# A nanobody on a gluconate 2-dehydrogenase subunit 3 family protein: reading the interface swap by swap

How does a small protein hold on to a surface that is greasy in the middle and charged around the edges? That is the problem this site poses. The target is a gluconate 2-dehydrogenase subunit 3 family protein from Pseudomonadota. Its site combines an oily helix face, a loop with exposed backbone, and acidic and basic side chains nearby. A binder has to fill the first, follow the second and match the charges of the third.

Target sequence: MSNEPLTALECSVLDRLADTLIPPARDAICASQAGVSGPLLVQAETYAPDLPGRLRAVVSEATGIEPAAALTALKLRDSAAYDAFCETIAAIYFLSPQVRATIGFAGREPKPARVEVSDLEDLLMPVLEAGFAPRAV

Starting nanobody sequence: QVQLVESGGGLVQAGGTLKLSCAASGSVSSAQLMAWYRQAPGKQRELVASIIAGIVTDYADSVKGRFTISKDNAENTLYLRMNSLKPEDTAVYYCKAVRISDPRWYEYWGQGTQVTVSS

Predicted structure:
């Protein structure tokens, strides 16, 4: 049940957090206007079905708190979780063709990768490699 | 300090294959959007291929089916495998990374690697 869709309240909190990270700029829409808690989140879930639960973990801690203060507290409390949240929001944001056009990235709309095939390869490759130390370094 | 370093360019006959690498270090190693661009003499720089979060790929129509973008997260390296190369693929190829971090985004470019395809 942790991966149930976000509620309207949870989406509102998510949008305020995301807009703190990616506010409006001269040539770029903010995260909420791009649809980070809406259509882009639905699209992102096709690649990462556990995404609602991961976002909810951050959103629940931030509910009722000023967004910038919540993000600062998260960074201080758990910098790895803060970084993961920022990277997740950025990845969802970049799914927008409008956003990509703004930053000089023109091309076809992204299509879902072969998620099932790519996911299996990603899962198997780390397991196969994790048994040995990297030779680099 | 240079955070993106391309390699793998060179001279190749039409129909040949090359694999470009872009080693990422520092803050760009976790960039969420990475891409290959190219610029032929006298032309504007153009997008060749992109990858979001190491998973979602997109390609320019002119290279679709011939080029493959991928990222090795363990080595922090972006790749472009180029098959069935044509003389019109001759260009300097650039690696680009875009990262959003606290609280703005940053755009990074490599210095480029030359690919020359002879007929």
């Amino acid at each position: 049940m942790s991966n149930e869709p976000l509620t309207a309240l949870e989406c509102s909190v998510l949008d305020r957090l995301a807009d703190t990270l990616i506010p409006p700029a001269r040539d770029a829409i903010c995260a909420s206007q791009a649809g980070v808690s809406g259509p882009l989140l639905v699209q992102a879930e096709t690649y990462a079905p556990d995404l609602p639960g991961r976002l909810r973990a951050v959103v629940s801690e931030a509910t009722g708190i000023e967004p910038a203060a919540a993000l600062t507290a998260l960074k201080l409390r758990d910098s790895a979780a803060y970084d993961a949240f920022c990277e997740t929001i950025a990845a969802i944001y970049f799914l927008s063709p409008q956003v990509r056009a703004t930053i000089g990235f023109a091309g076809r709309e992204p299509k879902p990768a072969r998620v099932e095939v790519s996911d299996l390869e990603d899962l198997l490759m780390p397991v196969l490699e994790a048994g040995f130390a990297p030779r680099a370094v | 300090q240079v955070q993106l370093v391309e390699s793998g360019g060179g001279l190749v006959q039409a129909g040949g294959t090359l694999k470009l690498s872009c080693a990422a270090s520092g803050s760009v190693s976790s960039a969420q959007l990475m891409a290959w661009y190219r610029q032929a003499p006298g032309k504007q720089r153009e997008l060749v291929a992109s990858i979001i979060a190491g998973i979602v790929t997109d390609y320019a129509d002119s290279v679709k089916g011939r080029f493959t973008i991928s990222k090795d997260n363990a080595e922090n390296t972006l790749y472009l495998r180029m098959n069935s190369l044509k003389p019109e693929d001759t260009a300097v190829y650039y690696c680009k990374a875009v990262r959003i971090s606290d609280p703005r985004w940053y755009e990074y470019w490599g210095q480029g690697t030359q690919v020359t395809v002879s007929s």

Everything below, structures and outcomes alike, comes from computation; no assay has tested any of it. Residues are numbered sequentially along each chain. Every swap is in the nanobody, whose three binding loops are CDR1, CDR2 and CDR3.

At the start, binder Q32 and L33 in CDR1, I52 and V56 in CDR2, and V98, I100 and W105 in CDR3 cover the target's greasy surface, with F94 at its heart. Binder K96 hydrogen-bonds to the backbone of target I103. Each round compares a variant with the current lead, the best design so far.

1. Take W105 in CDR3, which packs on target A28, Y93 and I103. Is binding to the target diminished in the W105->L variant?

Prediction: no, it is undiminished, at about the same level, and the starting design stays the current lead. L105 makes only light contact with target I103 and S118, and the pose shifts. The inference is that the tryptophan's broad contact contributes little here that the complex cannot do without.

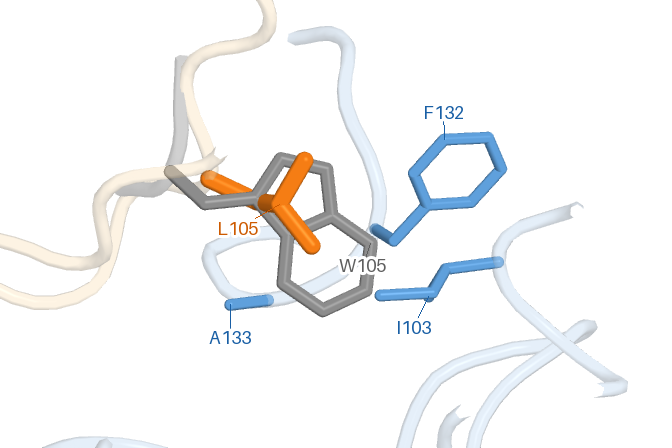
W105->L in close-up, with target residues I103, F132 and A133; the old side chain is gray, the new one orange and the target blue. Only one of the repeated predictions is pictured each time, with dashes for its possible hydrogen bonds; the text counts only contacts that most of the models share.

2. S30 in CDR1 sits beside target E87 and hardly contacts it. Would S30->R strengthen how the binder grips the target?

Prediction: yes, it strengthens binding, and this variant becomes the current lead. R30 forms salt bridges with target D83 and E87 and also packs against D83. A positive side chain facing two negative ones is a likely reason for the gain.

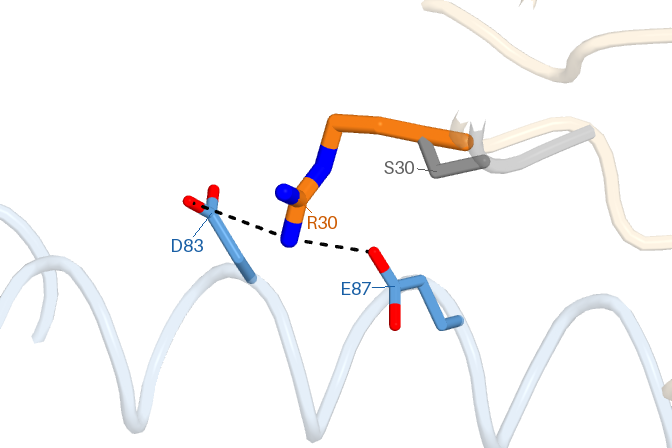
S30->R in close-up, with target residues D83 and E87.

3. Now two swaps together: R30->F in CDR1 and V56->I in CDR2. Compare this variant with the current lead: which binds the target more tightly?

Prediction: the current lead does, by a large margin, and it stays. F30 has no lasting contact with the target, so both salt bridges vanish. I56 still packs on target Y47 and L95, as V56 does, while neighboring I55 loses its contact with Y47. The lost charge pairing is the likelier cause, though the two swaps are not tested apart.

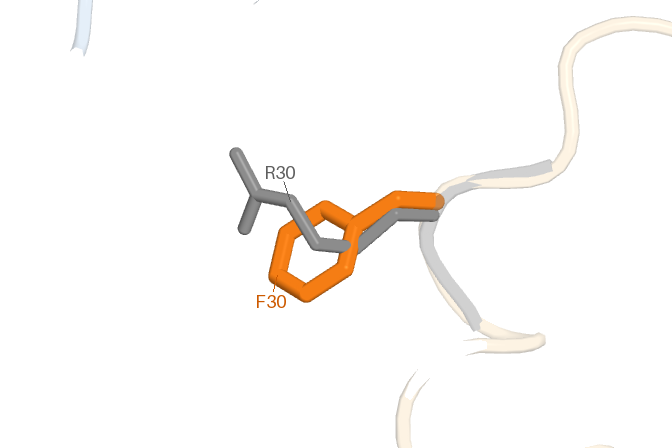
R30->F in close-up; no target residue is close enough to be drawn.

4. Two CDR3 swaps come next, V98->F and W105->R. Estimate whether the pair improves, impairs or maintains binding.

Prediction: it likely maintains binding, so the current lead stays. F98 keeps target F94 and I103 but loses F105. R105 gives up packing on A28 and I103 for hydrogen bonds to Y93 and to the backbone of P23 and I29. One inference is that new polar contacts offset lost greasy ones.

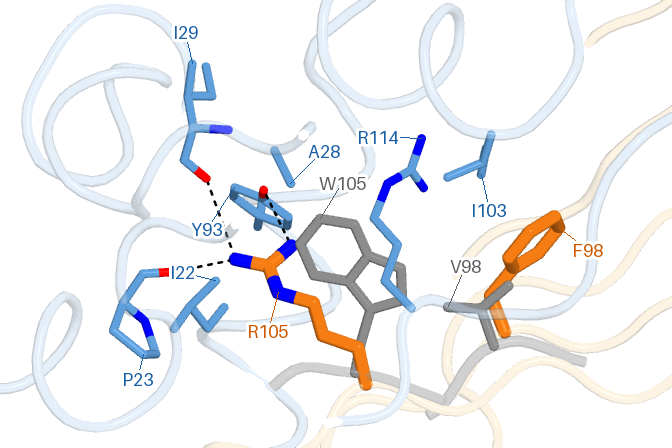
V98->F and W105->R in close-up, with target residues including P23, I29, Y93 and I103.

5. Keep W105 and make V98 larger still. Does V98->W improve binding to the target?

Prediction: no, it makes binding worse, and the current lead stays. W98 packs on the same target residues as V98: F94, I103 and F105. The pose shifts, and binder K96 loses its hydrogen bond to the backbone of I103. The contacts alone do not settle the matter; the sheer bulk of tryptophan may be hard to accommodate.

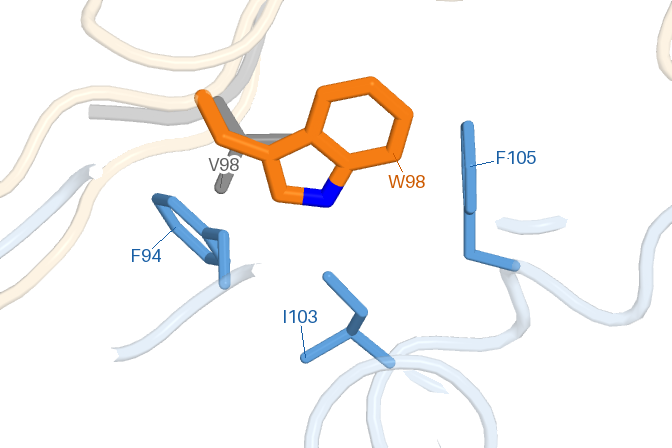
V98->W in close-up, with target residues F94, I103 and F105.

6. Further along CDR3, Y106 packs on target V117, while Y108 has no lasting contact. Is binding to the target diminished in the Y106->L, Y108->I variant?

Prediction: yes, diminished, and the current lead stays. L106 loses V117, and I108 gains nothing. Elsewhere, binder R30 loses its salt bridge with target E87. That lost charge pair may explain part of the drop, but the two swaps cannot be separated.

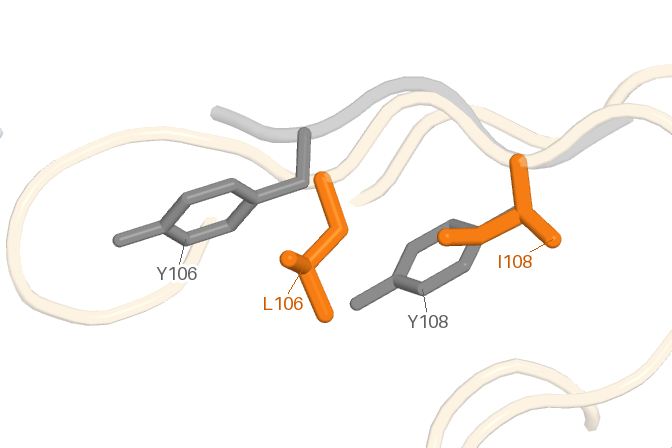
Y106->L and Y108->I in close-up; no target residue is close enough to be drawn.

7. I52 in CDR2 packs on target A91, F94 and L95; K96 in CDR3 hydrogen-bonds to the backbone of I103 and packs on F105. Would I52->W with K96->D strengthen how the binder grips the target?

Prediction: no, it weakens the grip severely, and the current lead stays. The model no longer settles on a trustworthy arrangement, so no new contacts can be read from it. A much larger side chain and a reversed charge arrive together, and either could be responsible.

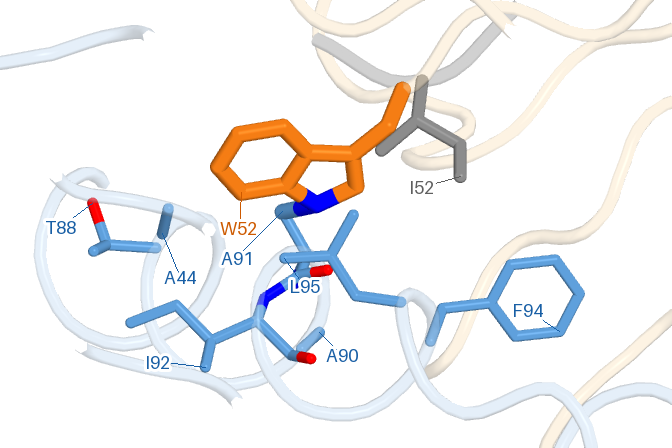
I52->W in close-up, with target residues including A91, F94 and L95.

8. V56 in CDR2 packs on target Y47 and L95. Compare the V56->T, Y108->D variant with the current lead: which binds the target more tightly?

Prediction: the current lead does, again by a large margin, and it stays. T56 leaves Y47 and L95 for glancing contact with P110, K111 and P112, while D108, like Y108, has no lasting contact. Even a new salt bridge between binder D58 and target R100 does not rescue the design. Threonine's polarity probably suits this greasy spot poorly, though Y108->D may share the blame.

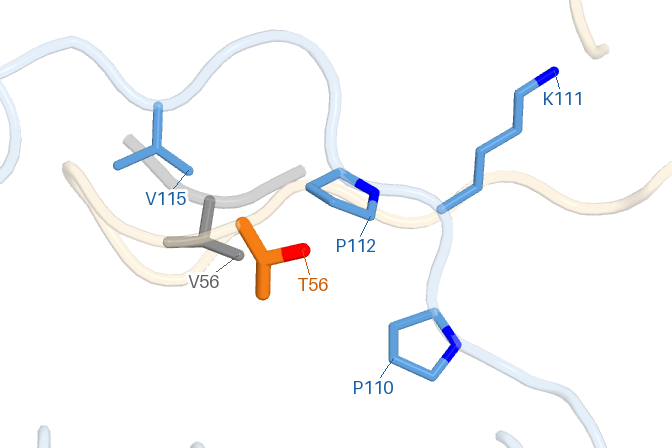
V56->T in close-up, with target residues P110, K111, P112 and V115.

9. W105->L returns, now on the lead carrying R30 and joined by P103->T. P103, also in CDR3, only grazes target P23. Estimate whether the pair improves, impairs or maintains binding.

Prediction: it likely improves binding, and the double variant becomes the current lead. T103 packs on target L21 and P23; L105 keeps I103 but gives up A28. Binder L33 also gains contact with R100. W105->L alone was neutral on the starting design, which hints that P103->T matters, but P103->T is never tested by itself.

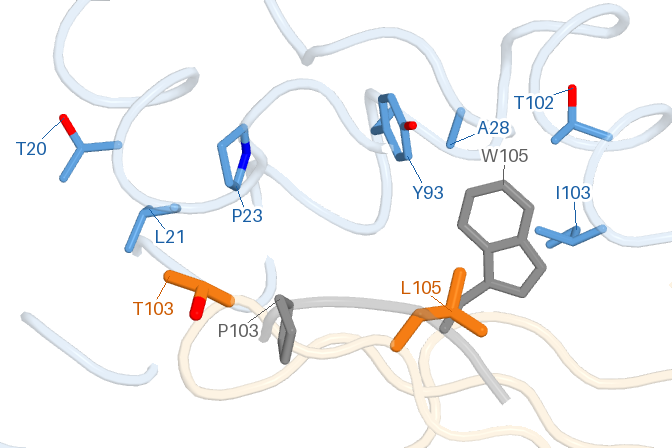
P103->T and W105->L in close-up, with target residues including L21, P23 and I103.

10. Trim one carbon from the CDR2 residue that packs on target A91, F94 and L95. Does I52->V improve binding to the target?

Prediction: no, it's roughly neutral, and the current lead stays. V52 keeps all three contacts, and binder Q32 picks up A91. Valine is smaller but just as greasy, which likely explains why so little changes.

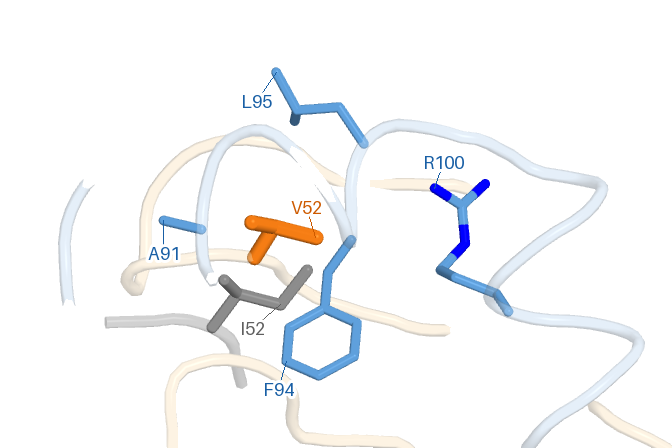
I52->V in close-up, with target residues A91, F94, L95 and R100.

11. In CDR3, V98 packs on target F94 and I103, and E107 brushes I103. Is binding to the target diminished when V98->I and E107->G are made together?

Prediction: no, it is undiminished, and the current lead stays. I98 keeps both contacts and adds F105, while binder G107 only grazes L124. Binder K96 loses its hydrogen bond to I103, but the backbones of binder R45 and L47 gain hydrogen bonds to the backbones of target E109 and G107. These gains and losses may simply cancel.

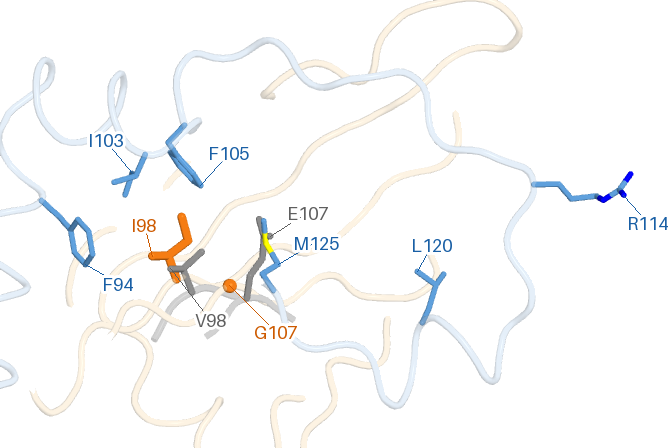
V98->I and E107->G in close-up, with target residues including F94, I103 and F105.

12. S50 in CDR2 lies near target F105, with the positive R100 close by. Would S50->R strengthen how the binder grips the target?

Prediction: no, it weakens the grip, and the current lead stays. R50 packs on R100 and hydrogen-bonds to the backbone of F105, yet it also places one positive charge near another. That repulsion probably outweighs the new contacts.

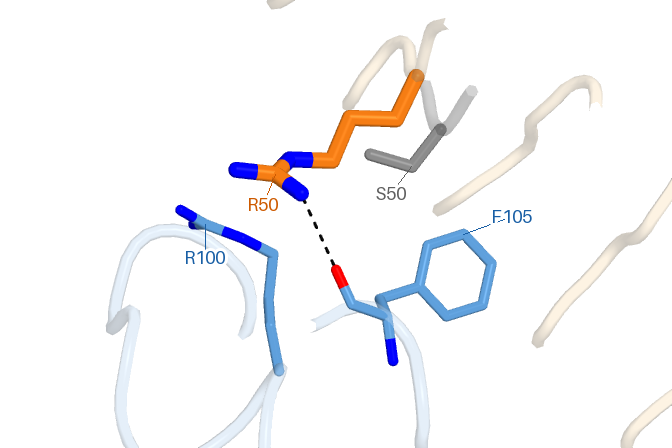
S50->R in close-up, with target residues R100 and F105.

13. Reverse the charge at that position, and bring back the trimmed CDR2 side chain. Compare the S50->D, I52->V variant with the current lead: which binds the target more tightly?

Prediction: the S50->D, I52->V variant does, and it becomes the current lead. D50 forms a salt bridge with target R100, while V52 keeps A91, F94 and L95. Since I52->V alone was neutral, the gain most likely comes from D50, whose negative charge suits R100.

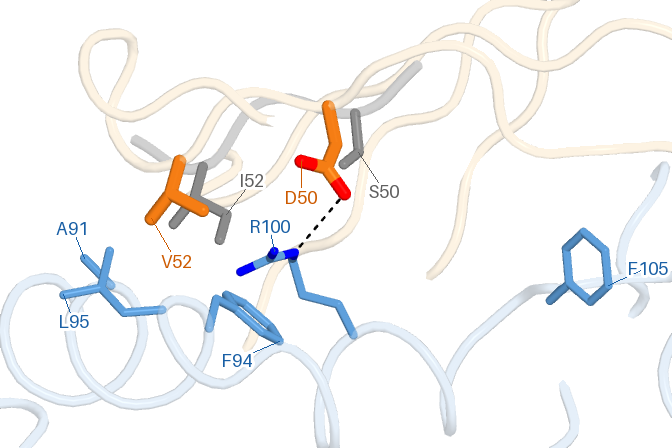
S50->D and I52->V in close-up, with target residues including F94, L95 and R100.

14. I100 in CDR3 packs on target I22, A90, Y93 and F94. Estimate whether I100->Y improves, impairs or maintains binding.

Prediction: it likely impairs binding, and the current lead stays. Y100 gains packing on L21 and a hydrogen bond to its backbone, and it keeps I22 and A90, but it loses Y93 and F94. Elsewhere, T103 loses L21. A larger, more polar side chain seems a poorer fit for this greasy surface.

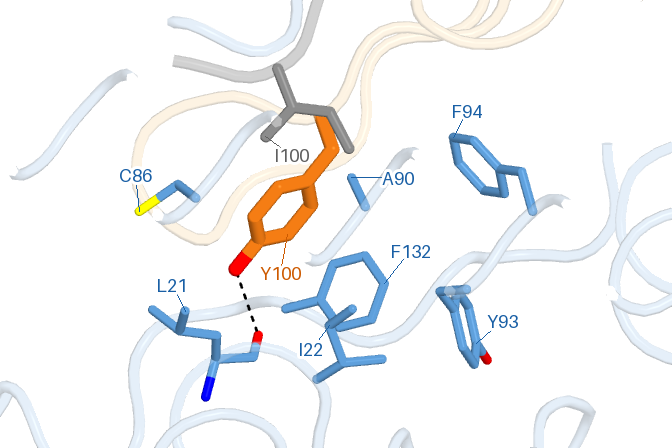
I100->Y in close-up, with target residues including L21, I22, A90, Y93 and F94.

15. R104 in CDR3 forms a salt bridge with target D119, and L105 packs on I103 and L123. Does R104->E with L105->W improve binding to the target?

Prediction: no, it's roughly neutral, and the current lead stays. E104 finds a different partner of opposite charge, target K111. W105 packs on Y93, F94 and I103, while binder L47 loses F105. One salt bridge replacing another is a plausible reason for the balance.

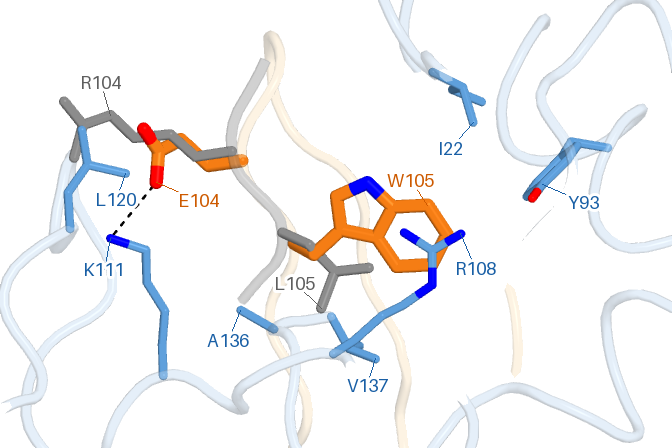
R104->E and L105->W in close-up, with target residues including Y93, R108 and K111.

16. In the current lead, Y106 in CDR3 has no lasting contact with the target. Is binding to the target diminished in the Y106->F variant?

Prediction: no, it is undiminished, and the current lead stays. F106 only grazes target L120. The swap removes a hydroxyl and keeps the aromatic ring, so the hydroxyl is probably not important here.

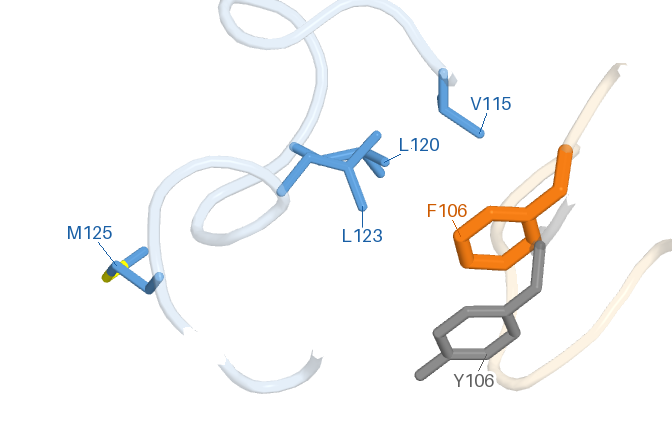
Y106->F in close-up, with target residues V115, L120, L123 and M125.

17. D102 in CDR3 forms a salt bridge with target K75 and a hydrogen bond with Y82; E107 brushes I103. Would D102->W with E107->K strengthen how the binder grips the target?

Prediction: no, it weakens the grip, and the current lead stays. W102 packs on L21, L71 and Y82 but cannot pair with K75's charge. K107 hydrogen-bonds to the backbone of I103, while binder V98 loses I103 and I100 loses A90. The missing charge pair is a likely factor, though the swaps are not separated.

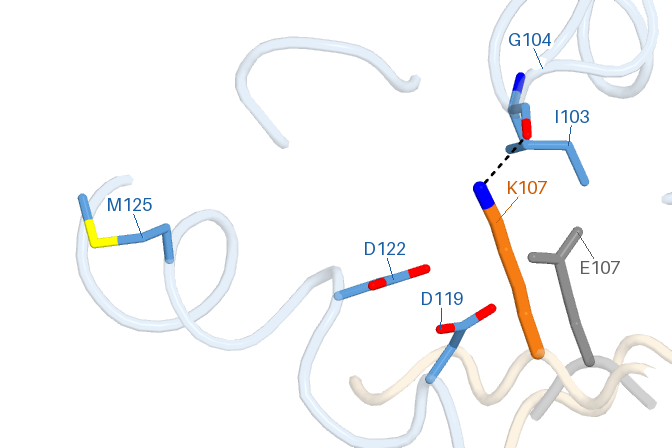
E107->K in close-up, with target residues including I103, G104 and D119.

18. K96 in CDR3 hydrogen-bonds to the backbone of target I103 and G104. Compare the K96->S variant with the current lead: which binds the target more tightly?

Prediction: neither; they look equivalent, and the current lead stays. S96 has no lasting contact, so both hydrogen bonds go. Binder E107 gains a salt bridge with target R108, which may make up for the loss.

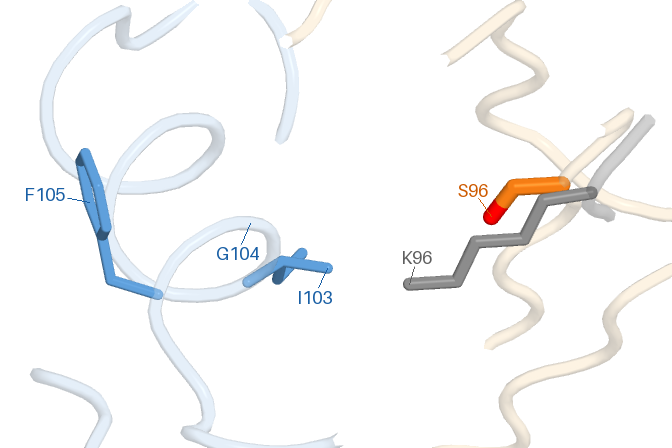
K96->S in close-up, with target residues I103, G104 and F105.

The overall best is therefore the variant from round 13, which carries S30->R, S50->D, I52->V, P103->T and W105->L. It is predicted to bind far better than the starting design, and its modelled interface is held with moderate confidence.

Final nanobody sequence: QVQLVESGGGLVQAGGTLKLSCAASGSVSRAQLMAWYRQAPGKQRELVADIVAGIVTDYADSVKGRFTISKDNAENTLYLRMNSLKPEDTAVYYCKAVRISDTRLYEYWGQGTQVTVSS

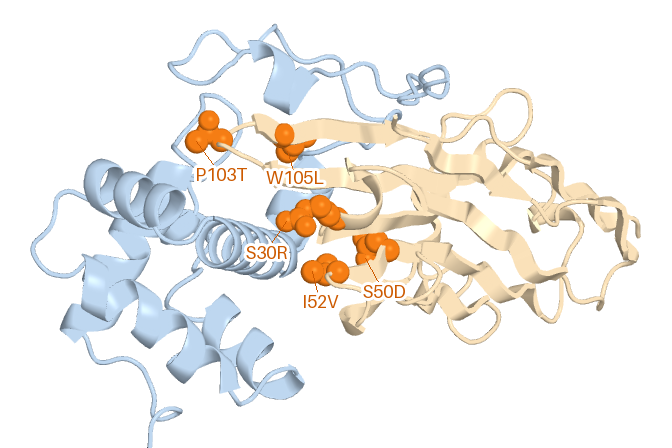
The whole final complex, with the target pale blue, the binder pale orange and the side chains that differ from the start shown as orange spheres.

What, then, does this target want from a binder? The predictions favor a greasy center with charges matched around it. Positions 52, 56, 98 and 100 carry that center, covering target Y47, A90, A91, Y93, F94, L95 and I103. Compact, oily side chains serve them well: valine or isoleucine at 52 and 98, valine at 56 and isoleucine at 100. Tryptophan at 98 and tyrosine at 100 are best avoided. Tryptophan at 52 and threonine at 56 also look risky, though each was tried only beside another swap.

Around that center, charge decides much. Position 30 wants a positive side chain for target D83 and E87, and position 50 a negative one for R100; arginine at 50 is predicted to hurt. Aspartate at 102, facing K75, looks worth keeping, although its replacement was tested only together with another swap. At 104 either charge seems workable if it finds an opposite partner, but that too rests on a paired test.

Other positions are more forgiving. Position 105 accepts leucine, and tryptophan or arginine also hold level in combination. Threonine at 103 belongs to a winning pair without proof of its own share. Serine can replace lysine at 96, so that hydrogen bond appears dispensable, and phenylalanine can replace tyrosine at 106. The broader lesson is to judge a contact by what happens when it is lost: here, some prominent contacts prove expendable, while a well-placed charge can matter a great deal.